# Mutating a nanobody against an MJ0042 finger-like domain

The site on this target, an MJ0042 family finger-like domain-containing protein from Micromonosporaceae, mixes greasy side chains with charged ones across short strands and loops. A binder has to bury the hydrocarbon without stranding charges or polar groups away from water.

Target sequence: MPPDMRLRCTVCGQDYLAPYRNTVNGERFLLCAECDSVWLPGDDTSRPSGHSLSTVFAGHQFRPDEGDWDLIEPVPDGG

Starting nanobody (VHH): QVQLQESGGGLVQAGGSLRLSCAASGNTSSIYAEGWYRQAPGKERELVAGIYLGEFTYYADSVKGRFTISRDNAKNTVYLQMNSLKPEDTAVYYCAVDVLRGGSPREGDTYWGQGTQVTVSS

Co-folded model of the target and the binder:
């Protein structure tokens, strides 16, 4: 069994962190899809985050049927 | 199809420092995660530190504040700077890389180094 290098969410403990891209500014981040906690570049992933999807997009002007999840996309591995 | 070459282990006195290196070659463009594990005799292998997408870091509680993982992108080399070493840090240290398979974040291949011994004397 390979050792588990996947990062567990340190906020809720319920899921692994996965890489996403902010489609508005192009910046990559790690996200827990269970609790929406976000780690930005430079954040310590072993500590609870101070960010969430809602705080990342707090100043964004959303279209009528647009939500936070519509503004992010999964990061494909270095392909 | 990633080859790993570890270096930097050895014998050091408690309180001392070592820097481990892991040079990656081959198809490195698909690396998702790079990290260091350690295993002492009679104990389970444990993840010590990881670096993800070349910029996000993880540290085990037992090494926080003492160990630093970093990457030199030009050399495709990952480093583990180990400061304030304690006898309980004595172990074989393994570098490892994960690559994603078929775009799945939950599937991938892991490549391992051969291990380098770190011995911390009191």
């Amino acid at each position: 069994m390979p050792p588990d290098m996947r990062l567990r969410c340190t906020v809720c403990g319920q899921d692994y962190l996965a890489p996403y891209r902010n489609t508005v500014n192009g910046e990559r981040f790690l996200l827990c899809a269970e609790c929406d906690s976000v780690w930005l570049p430079g954040d310590d992933t072993s500590r609870p985050s101070g960010h969430s999807l809602s705080t990342v997009f707090a100043g964004h002007q959303f279209r009528p049927d647009e939500g936070d999840w519509d503004l992010i996309e999964p990061v494909p591995d270095g392909g | 199809q990633v080859q790993l070459q570890e270096s930097g282990g050895g014998l050091v006195q408690a309180g001392g420092s070592l820097r481990l290196s892991c040079a990656a070659s081959g198809n490195t463009s698909s690396i998702y995660a790079e990290g260091w594990y350690r295993q002492a005799p009679g104990k389970e292998r444990e993840l010590v530190a990881g670096i993800y997408l070349g910029e996000f870091t993880y540290y085990a509680d037992s090494v926080k504040g003492r160990f630093t993982i970093s990457r030199d992108n030009a050399k495709n080399t990952v480093y583990l700077q180990m400061n304030s070493l304690k006898p309980e840090d004595t172990a074989v240290y393994y570098c490892a890389v994960d690559v994603l398979r078929g775009g799945s974040p939950r599937e991938g291949d892991t490549y391992w180094g051969q291990g380098t011994q770190v011995t911390v004397s009191s």

Every structure and binding change here comes from a computational model that scores predicted interfaces, and none is measured. Numbering runs sequentially along each chain, without an antibody scheme. Mutations are always in the binder and are made on the incumbent, the best design so far. The first incumbent is the starting nanobody, which the model cannot place reliably on the target.

## T57P, Y58E and Y59F

T57P, Y58E and Y59F are worth a look, because together they barely move predicted binding. They stiffen the CDR2 backbone, trade a ring for an acid and remove a hydroxyl. The binding geometry stays uncertain, and none is kept.

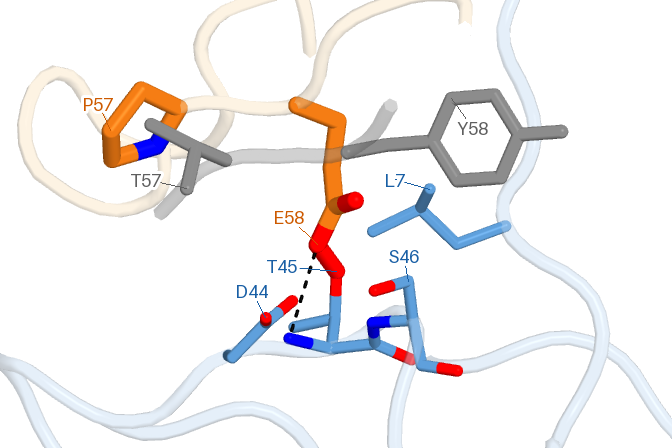
Y58E and T57P near target Leu7, Asp44, Thr45 and Ser46, with old side chains gray, new ones orange and target residues blue. Each close-up shows one of several predicted models, with close polar atoms joined by dashes; only those that persist from model to model count as bonds in the text.

## Y52I

Predicted affinity following Y52I turns out about the same. A branched aliphatic side chain replaces a CDR2 phenol, but there is still no dependable model of the complex. The incumbent stays.

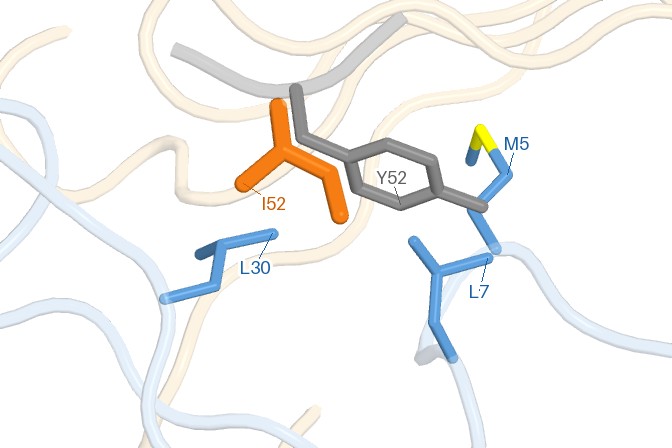
Y52I with target Met5, Leu7 and Leu30.

## S30M, E34P and L100Y

From what the model says, S30M, E34P and L100Y together likely diminish binding. Proline may strain the end of CDR1, while the other two add bulk to CDR1 and CDR3. Without reliable contacts the cause is unassigned, and all are dropped.

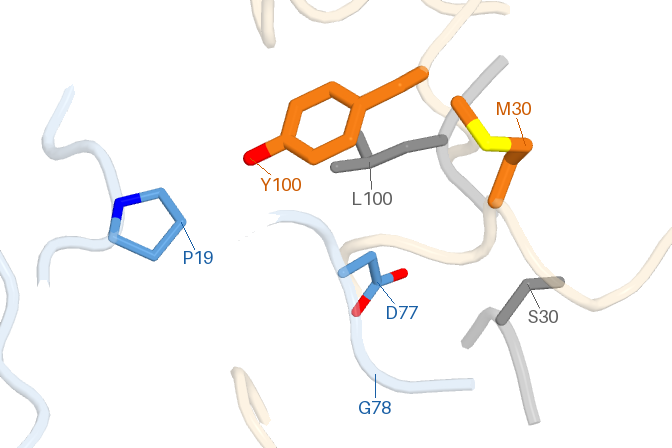
L100Y and S30M with target Pro19, Asp77 and Gly78.

## Y52L, F56V and L100R

Y52L, F56V and L100R merit a look, because the combination impairs predicted binding. CDR2 loses two aromatic rings and CDR3 gains a positive charge. Either could be costly, but the placement is too uncertain to say, and the incumbent holds.

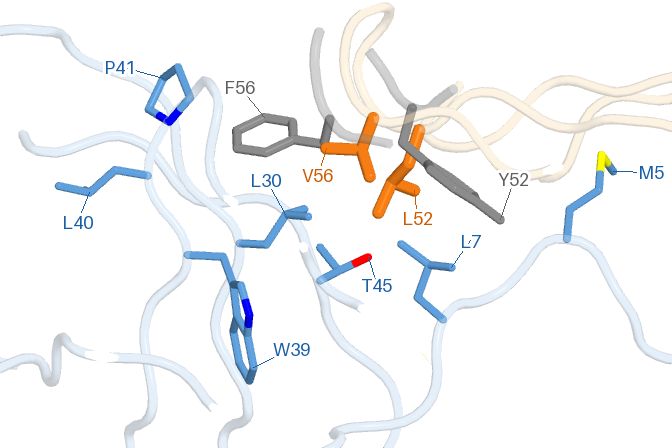
F56V and Y52L with target Met5, Leu7, Leu30, Trp39 and Pro41.

## S29G, Y52Q and L100I

Modelled affinity following S29G, Y52Q and L100I is essentially unchanged. A looser CDR1 backbone, an amide in CDR2 and a leucine isomer in CDR3 leave the complex undefined. None is carried forward.

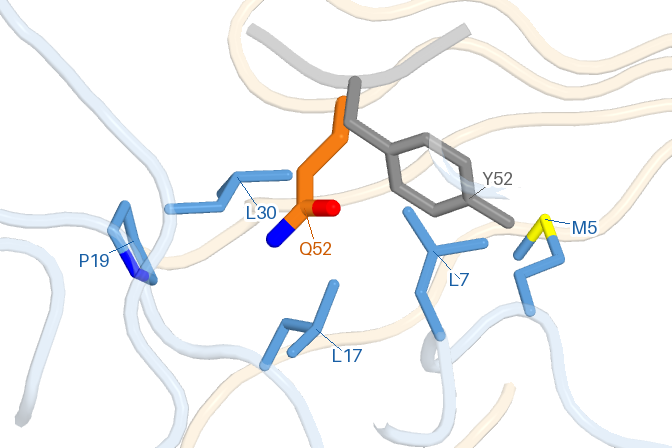
Y52Q with target Met5, Leu7, Leu17, Pro19 and Leu30.

## L100D

According to the model, L100D likely has little effect on binding. Swapping hydrocarbon for carboxylate would usually matter at a buried position, but this CDR3 residue has no established target partner yet. Leucine stays.

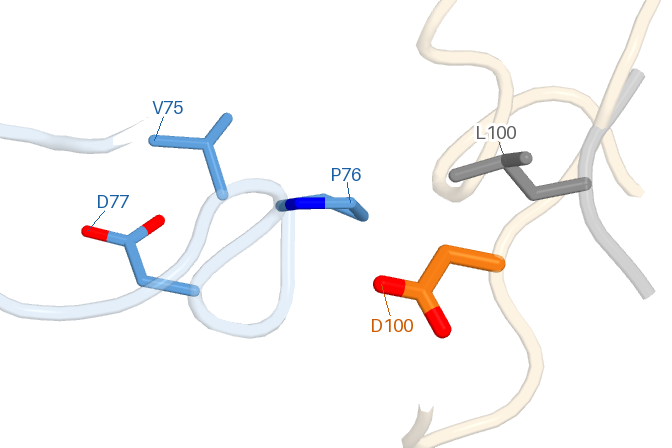
L100D with target Val75, Pro76 and Asp77.

## S30T

S30T is worth noting, because it leaves predicted binding about where it was. Threonine keeps the CDR1 hydroxyl and adds a methyl group. The nanobody still has no settled position, and serine remains.

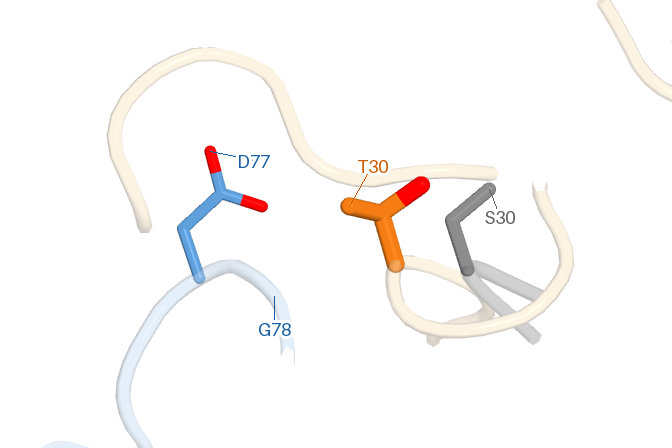
S30T with target Asp77 and Gly78.

## L100V

Computed affinity following L100V comes out much the same. Shortening this CDR3 side chain resolves the complex no better than charging it does. The incumbent is unchanged.

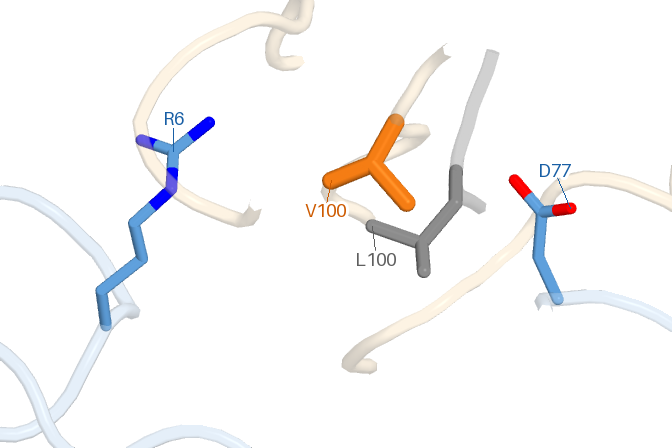
L100V with target Arg6 and Asp77.

## L53E

From what the model says, L53E likely makes little difference to binding. The new CDR2 acid could in principle pair with a target arginine, but no trustworthy geometry supports that. It is set aside.

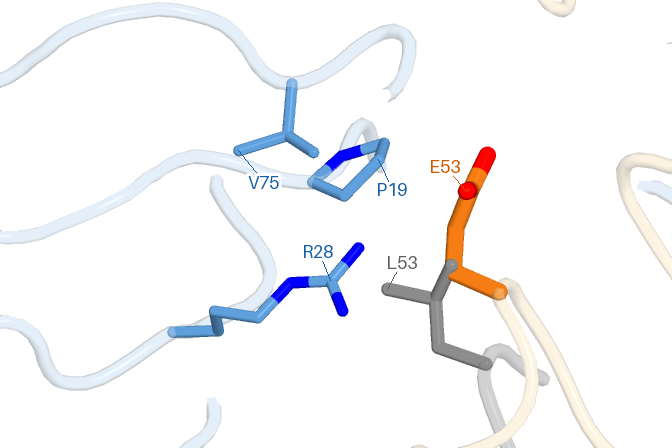
L53E with target Pro19, Arg28 and Val75.

## A96G

A96G is worth a look, because it improves predicted binding. The model now places the nanobody with confidence, although binder Gly96, at the base of CDR3, only grazes target Met5. So slight a contact hardly explains the gain. Removing the methyl group may instead make room or let the loop adopt a better shape. This design becomes the incumbent.

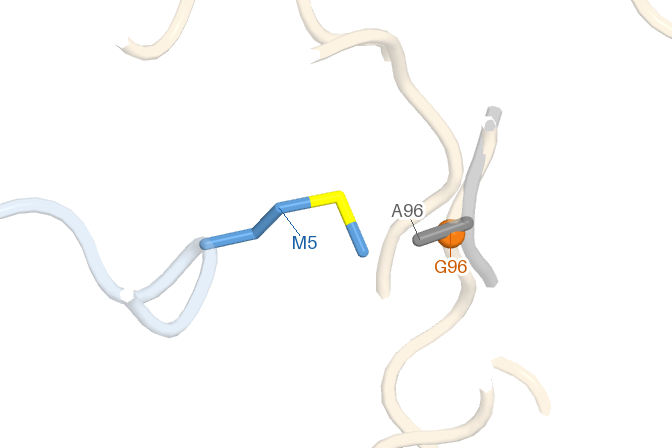
A96G with target Met5.

## E55Y

Predicted affinity following E55Y turns out lower. In the incumbent, Glu55 of CDR2 forms a salt bridge with target Arg28, whereas with tyrosine the placement becomes unreliable again. The large, rigid ring may fit too poorly to make up for the lost ion pair. The mutation is dropped.

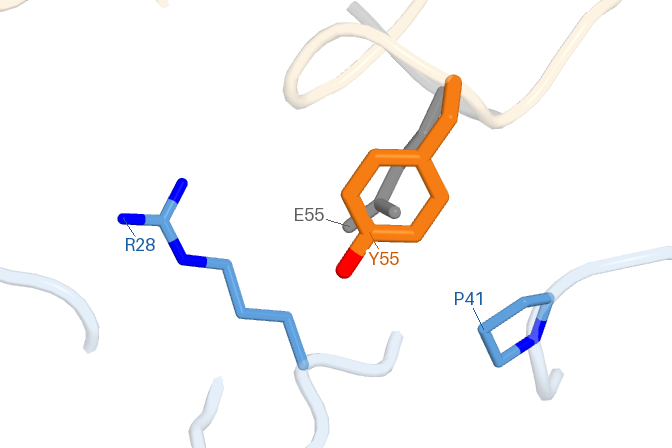
E55Y with target Arg28 and Pro41.

## E55I, D98L and P105V

By the model's account, E55I, D98L and P105V together likely enhance binding greatly. In CDR2, Ile55 gives up the salt bridge and rests against target Arg28 and Pro41, so the ion pair is dispensable in this combination.

In CDR3, Asp98 touches target Met5 and hydrogen-bonds to its backbone, while its replacement, Leu98, lies against target Arg6. Val105 keeps the proline's contact with target Ala18, adds packing with Arg6 and hydrogen-bonds to that residue through its backbone. Unlike proline, valine has a backbone NH to offer.

Elsewhere, binder Arg106 meets target Tyr16, binder Ala33 leaves Met5, and binder Asp61 loses a salt bridge to target Arg47. Hydrocarbon plausibly suits the nonpolar stems of the target's arginines, but no single mutation can take the credit. All three enter the incumbent.

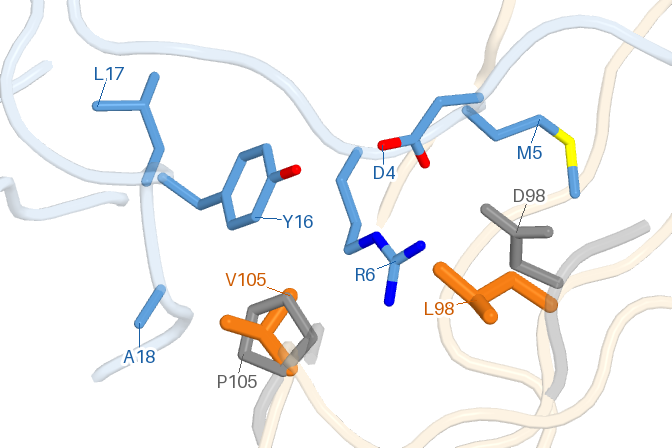
P105V and D98L with target Met5, Arg6, Tyr16 and Ala18.

## Y32D

Y32D deserves a look, because it severely impairs predicted binding. Tyr32 of CDR1 lies against target Pro19, and with aspartate the model can no longer place the binder reliably. An aromatic face complements a proline ring, whereas a short carboxylate probably covers little and is costly to remove from water. Tyrosine stays.

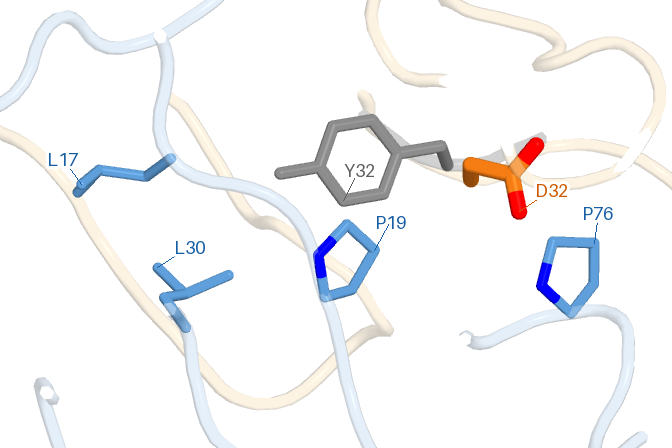
Y32D with target Leu17, Pro19, Leu30 and Pro76.

## Y58F

Modelled affinity following Y58F is about level. This CDR2 ring still contacts target Leu7 and now touches target Ser46, while binder Tyr37 picks up target Met5. The hydroxyl appears to contribute little, and the incumbent stands.

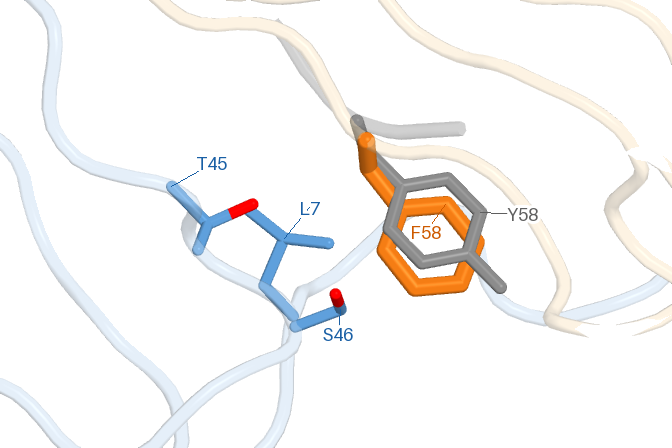
Y58F with target Leu7, Thr45 and Ser46.

## V97Y

From what the model says, V97Y likely leaves binding much as it is. Both side chains at this CDR3 position only brush target Met5, suggesting that the added bulk finds little to cover. Binder Val105 gains a contact with target Tyr16, with no clear benefit. The mutation is not kept.

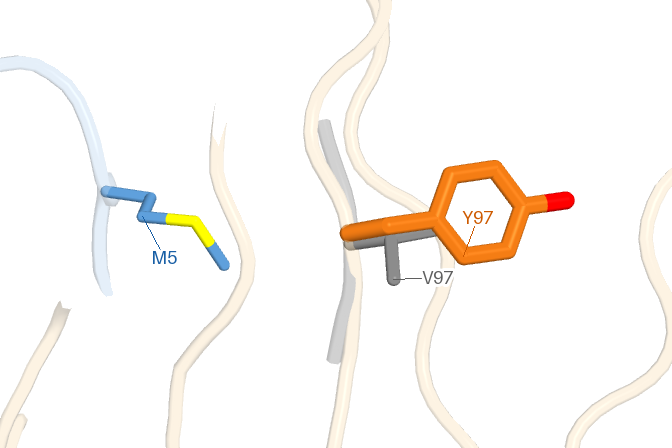
V97Y with target Met5.

## Y58I

Y58I is worth a look, because it improves predicted binding. Isoleucine keeps the tyrosine's contact with target Leu7, and the changes appear elsewhere. Binder Leu53 gains a backbone hydrogen bond to target Arg28 and packing with target Leu30, and binder Tyr37 reaches target Met5. Binder Leu47 leaves Met5, while binder Thr57 and Lys64 lose hydrogen bonds to target Thr45 and Ser46, respectively.

Since phenylalanine brings no predicted gain, the smaller, branched shape may be what lets CDR2 settle better. This design becomes the incumbent.

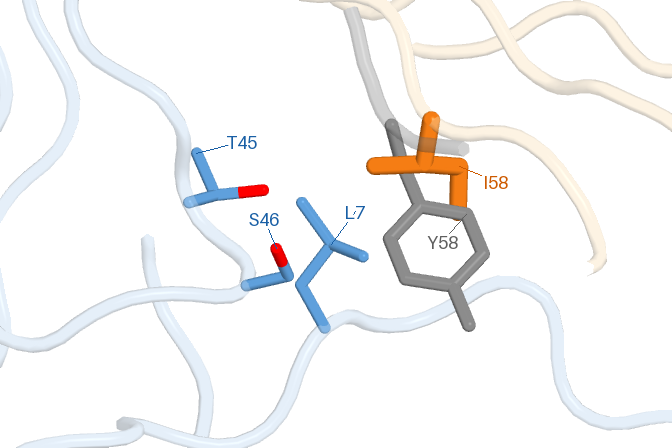
Y58I with target Leu7, Thr45 and Ser46.

## T110W

Predicted affinity following T110W turns out far lower. Thr110 of CDR3 sits against target Met5, while tryptophan spreads across target Asp4, Met5 and Arg6. Binder Tyr32 gains a hydrogen bond to the backbone of target Leu17, but binder Leu53 loses Leu30 and binder Leu98 loses its contact with Met5 in the incumbent. The indole probably displaces a better fit despite touching more residues. Threonine stays.

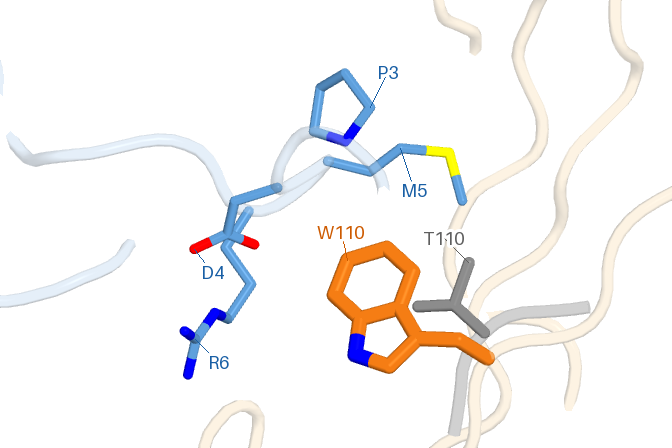
T110W with target Pro3, Asp4, Met5 and Arg6.

## What the predictions favor

The best design carries E55I, Y58I, A96G, D98L and P105V. Its modelled interface is confident, and its predicted binding is far better than the starting nanobody's.

Final sequence: QVQLQESGGGLVQAGGSLRLSCAASGNTSSIYAEGWYRQAPGKERELVAGIYLGIFTIYADSVKGRFTISRDNAKNTVYLQMNSLKPEDTAVYYCGVLVLRGGSVREGDTYWGQGTQVTVSS

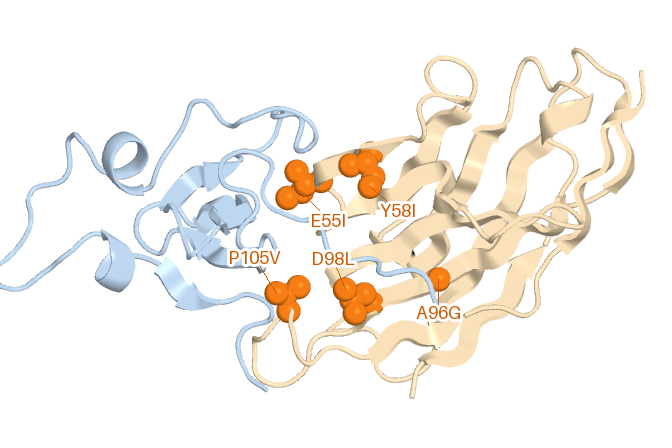
The final complex, with the target pale blue, the binder pale orange and side chains that differ from the start as orange spheres.

The predictions favor close, largely nonpolar coverage of the target's N-terminal segment. Binder Tyr37, Leu98 and Thr110 surround target Met5, whose backbone accepts a hydrogen bond from binder Tyr52. Tyr52 and Ile58 cover target Leu7, and framework residues Tyr37, Arg45 and Trp112 meet target Pro3.

On the target's strands, the modelled interface uses aromatic and aliphatic groups. Binder Tyr32 and Leu53 cover Pro19 and Leu30, Leu100 bridges Pro19 and Pro76, and Phe56 lies against Phe29, Leu30, Trp39, Leu40, Pro41 and Thr45. Binder Ile55 and Val105 pack with target Arg28 and Arg6, while binder Arg106 supplies a salt bridge to target Asp15.

The model favors keeping the ring at binder position 32, glycine at 96, isoleucine at 58 and, as a set, aliphatic side chains at 55, 98 and 105. It disfavors aspartate at 32, tyrosine at 55 and tryptophan at 110. Neutral results at 52, 53 and 100 come from designs with no reliable placement, so they do not show that those positions are free to vary.